Substitutions in a nanobody designed against bacterial ribonuclease H

Target, bacterial ribonuclease H: MKKIDVFTDGACKGNPGPGGWGVLLRMGPHEKEMSGRDPETTNNRMEMTAVIKALNALTEPCEVTLHTDSRYVIDGITKWVHGWKKKGWVNASKQPVRNADLWHDLIEAVARHRVQWEWVRGHSGHPENERVDQLASDAAQSAS

Starting nanobody, numbered sequentially along the chain: EVQLVESGGGLVQAGGSLRLSCVASGIISGKRAQAWYRQPPGNERDWVATINRRRTYYADSVKGRFTVSRDNAKNTLYLQMNSLEPEDTATYYCWDFKHEIWGQGTLVTVSS

A model of the two together, with the target as the first chain:
């Protein structure tokens, strides 16, 4: 199974507002950057979209170390989804779980790989995080 | 203002089929996900299926029997329900993730 480092970030001007996502894929000496935009979204949706897009870009099962500064993504996929599945994807207010559409996408994308999550403190000088932050921010700027 | 209207419910014998429709009226801006939920009598609302662009997702209880689809030109979400069981008896609701609204529901009763 190939070993890949994945770095992701999302950005949004306003919340909701124009947003962008950025990805860096690294396998040994090889790197690939990806980004995209959404004219009306939220920061959490862009953080989730970055991860989904990164994992779906992998054409075979991989051992992935996924670096993100999003506690929302990590806590959701590692903790909250268990309860949501058990309760039929309805929250305590008896409404559909917020962003359930993207949670379904993320669960499917994660299931294709062996993913290890690495939380990165935002704006702490981590070069790869700064690089994907710039990709996401540039995409969000262009989404206006 | 966006409204969702479900239709196609009714009484059907076990093993039968029904096709539900959910028509959106008003301004719909297109490509966000939509879902079906159902509420069995005396129970909480429960997820059935989601369609997000070309991806579809199903609750374990309906996999292989139900198919969600949509026709964007008609602003209509569909649920094809095959091999119906008495446990599928519920009021079925559609949900639009962008506008965060429900339809009024359509009742499906499956008799043994």
């Amino acid at each position: 199974m190939k070993k890949i480092d994945v770095f992701t970030d999302g950005a949004c001007k306003g919340n909701p507002g124009p947003g962008g996502w950025g990805v860096l894929l690294r396998m040994g000496p090889h790197e690939k950057e990806m980004s995209g935009r959404d004219p009306e979204t939220t920061n959490n949706r862009m953080e989730m979209t970055a991860v989904i897009k990164a994992l779906n870009a992998l054409t075979e099962p991989c051992e992935v170390t996924l670096h993100t500064d999003s506690r929302y993504v990590i806590d959701g996929i590692t903790k909250w989804v268990h309860g949501w599945k058990k309760k039929g994807w309805v929250n305590a207010s008896k409404q559909p779980v917020r962003n359930a559409d993207l949670w379904h996408d993320l669960i499917e994308a994660v299931a294709r790989h062996r993913v290890q999550w690495e939380w990165v403190r935002g704006h702490s000088g981590h070069p790869e995080n700064e690089r994907v932050d710039q990709l996401a921010s540039d995409a969000a700027q262009s989404a206006s | 203002e966006v409204q969702l209207v479900e239709s196609g419910g009714g009484l059907v014998q076990a093993g039968g089929s029904l096709r539900l429709s959910c028509v959106a009226s008003g301004i719909i801006s297109g490509k966000r996900a939509q879902a079906w939920y159902r509420q069995p009598p005396g129970n909480e609302r429960d997820w059935v299926a989601t369609i997000n662009r070309r991806r579809t997702y199903y609750a374990d209880s309906v996999k292989g029997r139900f198919t969600v689809s949509r026709d964007n030109a008609k602003n209509t979400l569909y649920l094809q329900m095959n091999s119906l069981e008495p446990e599928d008896t519920a009021t079925y609701y559609c949900w639009d993730f962008k506008h965060e609204i429900w339809g009024q529901g359509t009742l499906v009763t499956v008799s043994s």

All structures and outcomes described here were computed from models of the binding interface, and none was measured.

(1) When Arg32Glu and Phe97Leu were applied together, binding was predicted to weaken sharply. In the starting design, the first baseline, Arg32 of CDR1 lay near the like-charged target Arg45, and Phe97 of CDR3 packed against target Ala100 and Asp101. Glu32 removed that charge conflict but formed no lasting contact, while Leu97 only grazed target Arg45, Asn99 and Asp101. Binder Tyr57 also lost its packing on target Glu108, and binder Arg54 came near another positive charge, target Lys53. Losing the aromatic ring may have cost more than the charge reversal returned, although the two effects were not separated. The baseline was kept.

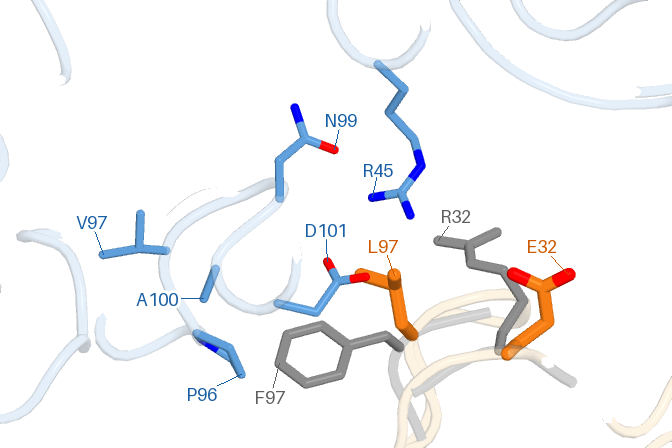
Phe97Leu and Arg32Glu with target Arg45, Asn99, Ala100 and Asp101, showing old side chains in gray, new ones in orange and target residues in blue. The close-ups each come from a single predicted structure, whose polar contacts are dashed; some don't hold up in repeat predictions, and the text doesn't count them.

(2) Applied to the starting design, Arg55Gly was predicted to be strongly detrimental to binding. Arg55, in CDR2, had only brushed target Asn56, Asp105 and Glu108, and Gly55 made no steady contact. The binder shifted on the target, and its Tyr57 lost a hydrogen bond to target Glu108. Since the arginine's own contacts were marginal, the added backbone freedom of glycine may have unsettled the loop. The substitution was discarded.

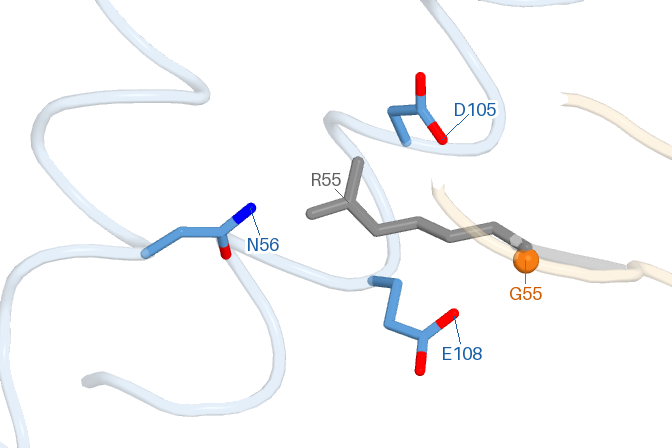
Arg55Gly with target Asn56, Asp105 and Glu108.

(3) Tyr57Phe yielded a binder expected to grip the target far less firmly than the baseline did. Tyr57, in CDR2, lay against the target helix bearing His104, Asp105 and Glu108 and hydrogen-bonded to the acidic pair. Phenylalanine preserved the packing but, lacking the hydroxyl, lost the hydrogen bonds. A new salt bridge from binder Arg55 to target Asp105 did not make up the difference. This suggested that the acidic surface needed a hydrogen-bond donor as well as a ring, and tyrosine was retained.

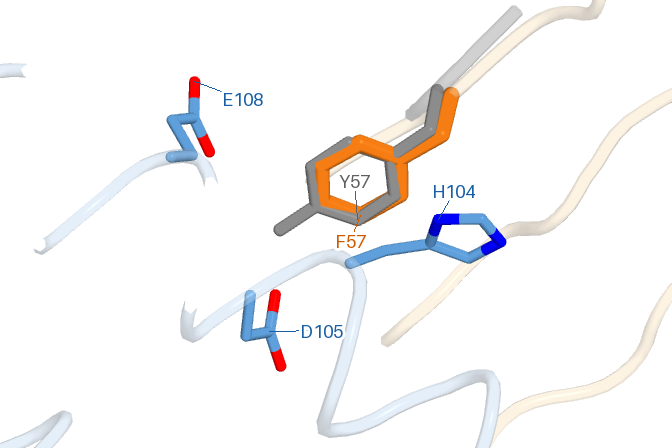
Tyr57Phe with target His104, Asp105 and Glu108.

(4) Once Arg54Ile was introduced, the modelled binder bound the target more tightly. Neither side chain at this CDR2 position held a steady target contact, so the effect appeared to be indirect. Binder Arg32 gained packing on target Arg45 and a hydrogen bond to the backbone of target Glu40, and binder Arg55 packed on target Glu108. Binder Tyr57 lost its hydrogen bond to Glu108 but kept the one to target Asp105. Removing one of three consecutive arginines may have let the loop settle more favorably. This variant became the baseline.

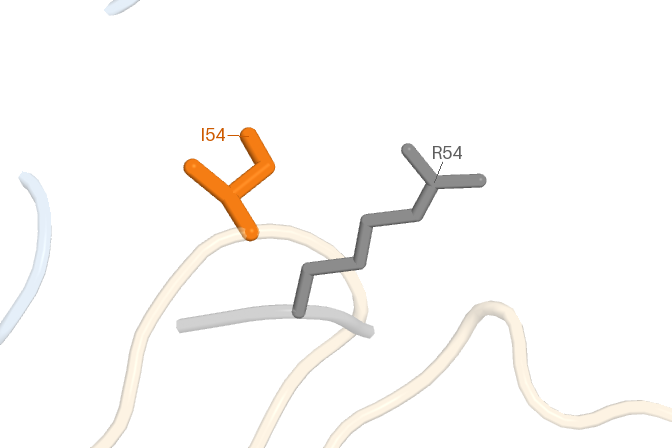
Arg54Ile, with no target residue near enough to be drawn.

(5) The Tyr57Lys variant was predicted to lose much of its affinity for the target. Tyr57 had packed on target His104, Asp105 and Glu108 while hydrogen-bonding to Asp105. With lysine, no reliable binding arrangement emerged, so new contacts could not be assigned. A positive charge might seem suited to these acidic residues, but a flexible chain probably could not replace a flat ring carrying a well-placed hydroxyl. The baseline was unchanged.

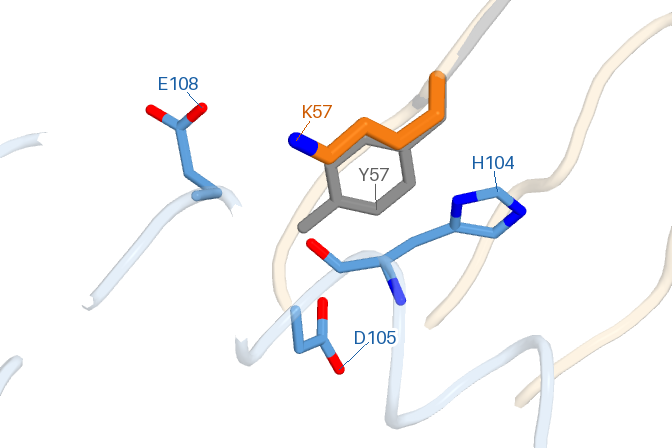
Tyr57Lys superimposed on the earlier design's pose, with target His104, Asp105 and Glu108.

(6) Thr50Ser, Arg53Lys and Trp95Phe together amounted to a large downgrade in predicted binding. In CDR2, Thr50 had packed on target His104, which the smaller serine scarcely reached, and position 53 had no steady contact before or after. In CDR3, Phe95 still packed on target Pro96, as Trp95 had. Binder Arg32 lost its contacts with target Glu40 and Arg45. Although each substitution was conservative, trimming the side chains facing His104 and Pro96 plausibly loosened the fit. No single cause was isolated, and none of the three was kept.

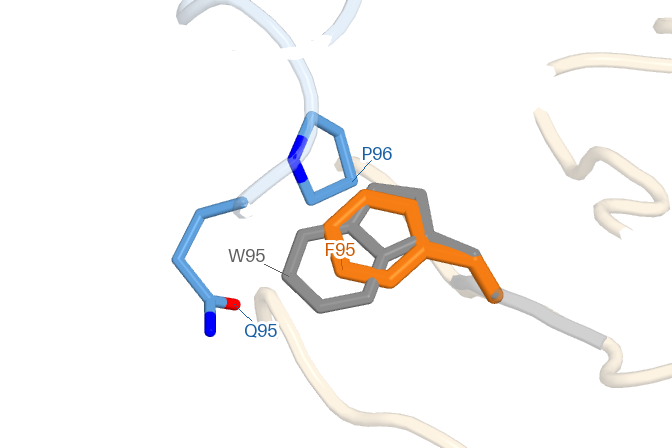
Trp95Phe with target Gln95 and Pro96.

(7) When Arg55Tyr and Phe97Ser were combined, the computed interaction with the target weakened greatly. In the baseline, Arg55 packed on target Glu108 and formed a salt bridge with it, while Phe97 covered target Ala100 and Asp101. The variant could not be placed on the target with confidence. Tyrosine could not supply the charge, nor serine the broad packing surface, and either change might have contributed. Both were dropped.

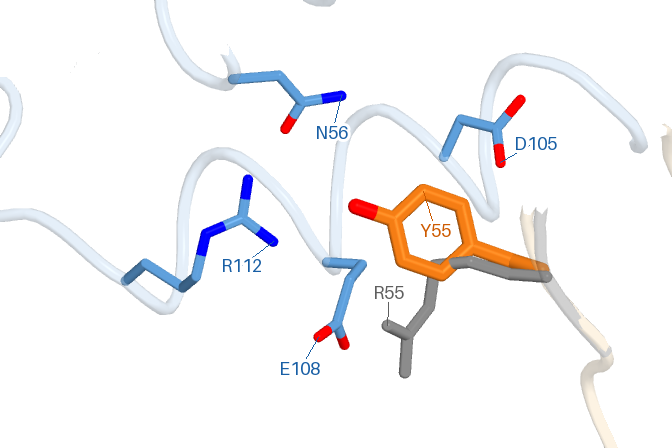
Arg55Tyr laid onto the earlier design's pose, with target Asn56, Asp105, Glu108 and Arg112.

(8) Applied to the baseline, Thr50Gly and Tyr57Gly were predicted to be highly detrimental. Both original residues packed on target His104, and Tyr57 also engaged target Asp105 and Glu108. The model found no dependable pose for the variant. Removing both side chains presumably stripped away much of the surface that held this helix and made CDR2 more flexible. The baseline stood.

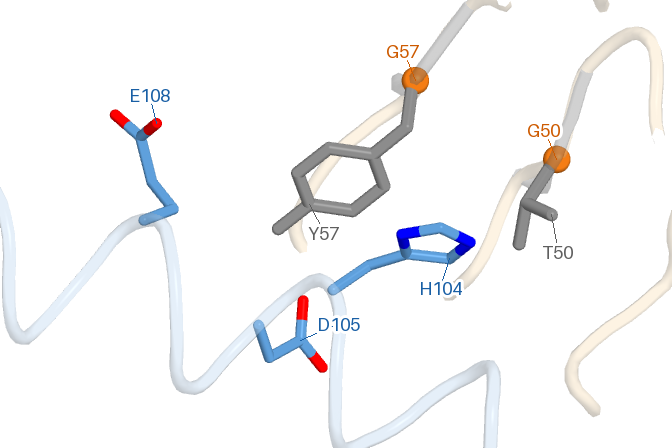
Tyr57Gly and Thr50Gly overlaid on the earlier design's pose, with target His104, Asp105 and Glu108.

(9) Ala33Lys produced a binder predicted to hold the target much less firmly. Ala33, in CDR1, packed directly against target Asp101, and the position of the lysine variant on the target was uncertain. Lysine could in principle pair with aspartate, but a site where a methyl group already reached the target probably had no room for a long side chain. The substitution was not carried forward.

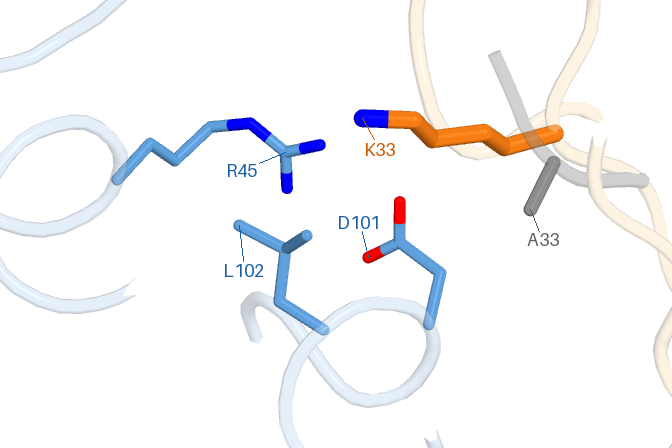
Ala33Lys placed on the earlier design's pose, with target Arg45, Asp101 and Leu102.

(10) With Asn52Leu, Tyr57Arg and Phe97Met in place, the binder was expected to bind far more loosely. Asn52, in CDR2, and Tyr57 had each hydrogen-bonded to target Asp105, and Phe97 had packed on target Ala100 and Asp101. No credible complex was obtained. Leucine could not donate a side-chain hydrogen bond, and two rings had given way to flexible chains, so several anchors may have been lost at once. The baseline was retained.

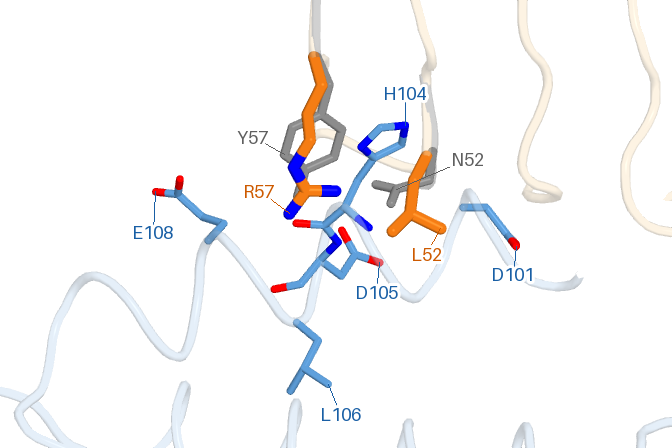
Tyr57Arg and Asn52Leu superimposed on the earlier design's pose, with target Asp101, His104, Asp105 and Glu108.

(11) The variant carrying Ser29Val and Phe97Tyr was predicted to gain affinity for the target. Position 29, in CDR1, made no steady contact as either residue. Tyr97 packed on target Ala100 and Asp101 just as phenylalanine had, preserving the ring while adding a polar group near an acidic surface. Binder Arg32 lost its hydrogen bond to target Glu40 and its packing on target Arg45, but also escaped the like-charge contact with Arg45. These contacts did not clearly explain the gain or assign it to either substitution. Both entered the baseline.

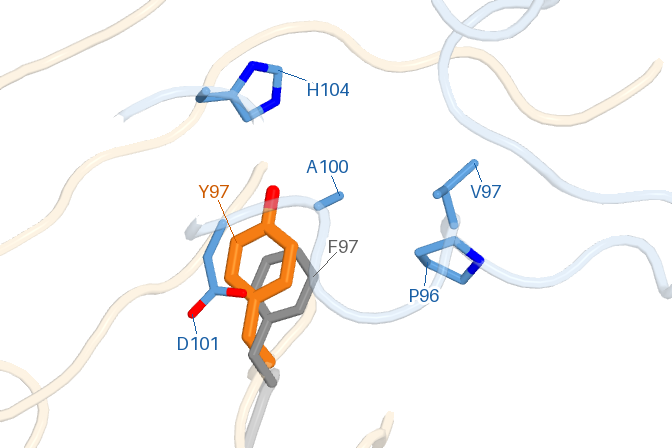
Phe97Tyr with target Pro96, Ala100, Asp101 and His104.

(12) Asn52Ser, Arg55Ser and His99Arg jointly represented an upgrade in predicted binding. Ser52 maintained the hydrogen bond to target Asp105 with a shorter side chain. Ser55 had no steady contact, giving up the arginine's packing and salt bridge with target Glu108 but also ending its proximity to the like-charged target Arg112. Position 99, in CDR3, had no stable contact in either form. Elsewhere, binder Ile54 began to pack on target Asp105. Binder Lys98 replaced binder Arg32 as the salt-bridge partner of target Asp38, and now packed on target Glu40 instead of pairing with its charge. The smaller CDR2 residues may have allowed a closer fit, although individual contributions were unresolved. All three were carried forward.

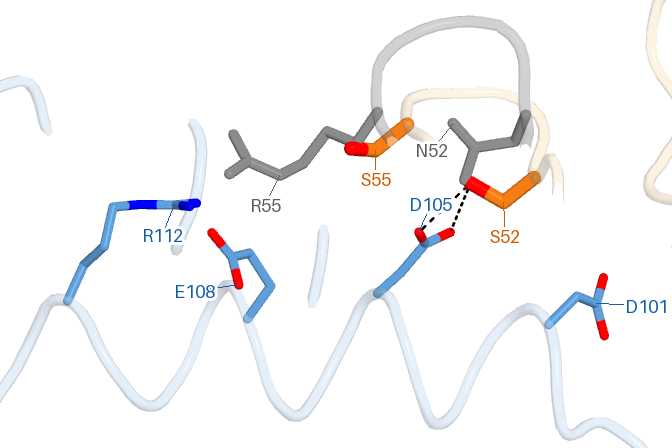
Arg55Ser and Asn52Ser with target Asp101, Asp105, Glu108 and Arg112.

(13) When Ile28Asn and Ala33Gly were applied, binding was predicted to strengthen. Position 28, in CDR1, held no steady contact before or after. Whereas Ala33 had packed on target Asp101, Gly33 hydrogen-bonded to it through the backbone, and binder Ser52 gained packing on the same residue. Binder Lys98 moved its packing from target Glu40 to Arg45, and framework Trp47 lost a backbone hydrogen bond to target Gly88. Removing the methyl group plausibly let Asp101 approach the main chain, consistent with the crowding inferred for lysine, but a contribution from Asn28 could not be excluded. This variant became the baseline.

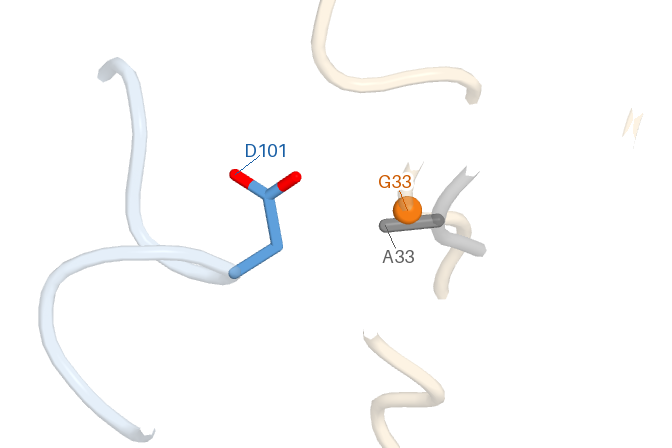
Ala33Gly with target Asp101.

(14) Introduced together, Ser52Asp and Ser55Asp were predicted to be very unfavorable for binding. Ser52 had packed on target Asp101 and hydrogen-bonded to target Asp105, whereas Asp52 merely set a negative charge beside Asp105. Ser55 had lightly touched target Asp105 and Glu108, and Asp55 made no lasting contact. Repulsion from the acidic helix face, combined with the lost hydrogen bond, was the likely explanation. Both serines were kept.

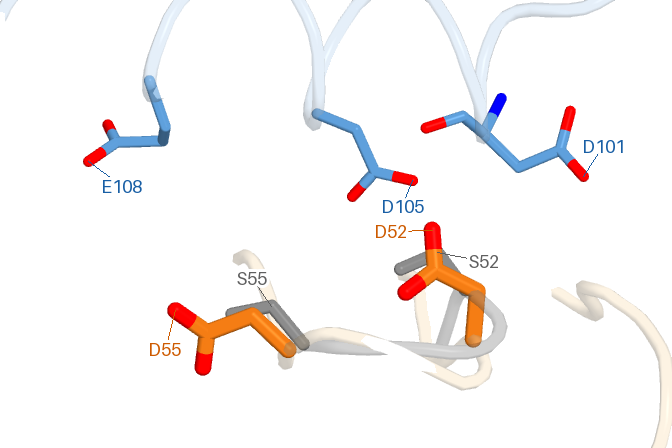
Ser52Asp and Ser55Asp with target Asp101, Asp105 and Glu108.

(15) Gly33Leu, Thr50Glu and Glu100Leu gave a binder with a far weaker predicted grip on the target. In the baseline, the Gly33 backbone bonded to target Asp101, Thr50 packed on target Asp101 and His104, and Glu100 of CDR3 formed a salt bridge with target Arg98. The variant had no trustworthy pose. Crowding at position 33, a negative charge near Asp101 and loss of the salt bridge were all possible causes. The baseline was unchanged.

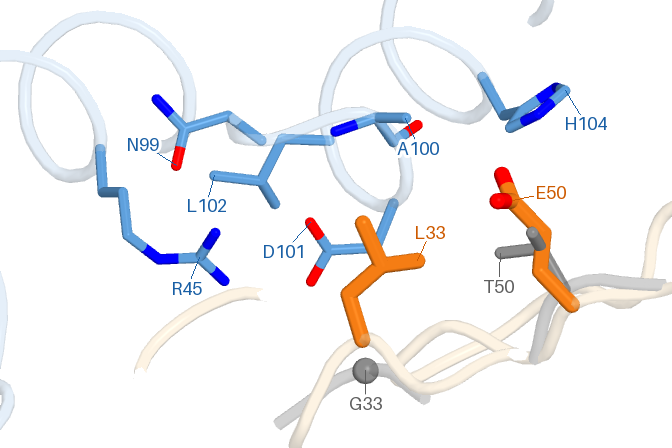
Thr50Glu and Gly33Leu laid onto the earlier design's pose, with target Arg45, Ala100, Asp101 and His104.

(16) Once Tyr57Leu and Glu100Tyr were introduced, the modelled binder bound much more loosely. Leu57 still packed on target His104 but lost the tyrosine's packing on target Glu108 and hydrogen bond to target Asp105. Tyr100 lay against target Arg98 without the salt bridge that glutamate had made. Binder Ser55 gained a hydrogen bond to target Asp105, which was evidently insufficient. At both sites, packing alone appeared to be a poor replacement for a matched polar interaction. Neither substitution was kept.

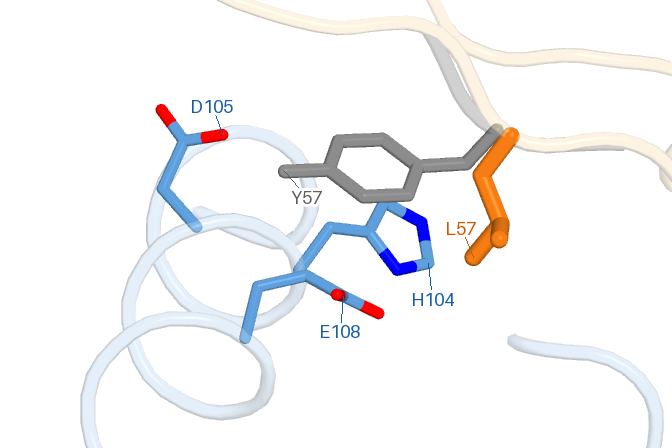
Tyr57Leu with target His104, Asp105 and Glu108.

The best design overall was variant 13, which had a confidently modelled interface and was predicted to bind far better than the starting design. It carried Ile28Asn, Ser29Val, Ala33Gly, Asn52Ser, Arg54Ile, Arg55Ser, Phe97Tyr and His99Arg.

Final sequence: EVQLVESGGGLVQAGGSLRLSCVASGINVGKRGQAWYRQPPGNERDWVATISRISTYYADSVKGRFTVSRDNAKNTLYLQMNSLEPEDTATYYCWDYKREIWGQGTLVTVSS

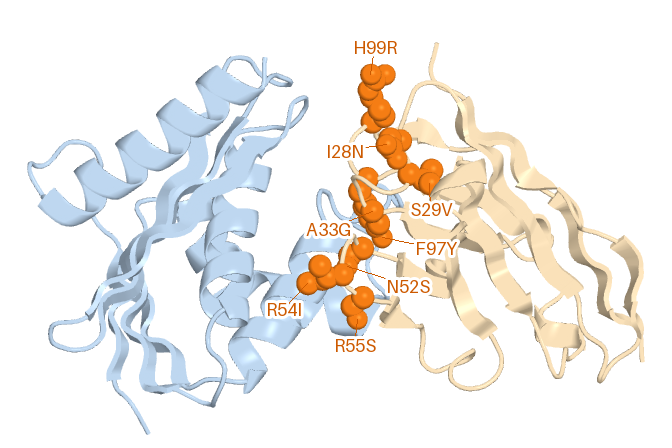
The final complex, with the target in pale blue, the binder in pale orange and side chains that differ from the start as orange spheres.

The predictions favored a close fit to the target helix bearing Ala100, Asp101, His104, Asp105 and Glu108. On the binder, this meant tyrosine at 57 to supply both a ring and a hydroxyl, an aromatic residue at 97, threonine at 50 against His104, a small neutral hydrogen-bond donor at 52, and minimal bulk at 33. Isoleucine was preferred to arginine at 54. Only positions 33, 54, 55 and 57 were tested singly, so the other preferences were less certain.

Beyond the helix, the final model paired binder Lys98 with target Asp38 and binder Glu100 with target Arg98. The target's loop residues Trp89, Lys94, Gln95 and Pro96 were held by binder Trp95 and by framework Tyr37, Glu44, Trp47 and Trp102, the last four of which were never varied. The predictions argued against replacing Tyr57, placing long side chains at 33 or glycine at 55, removing the ring at 97 or the charge at 100, and bringing acidic residues near the target's acidic helix face. Positive charge alone was not favored as a substitute for shape and well-placed hydrogen bonds.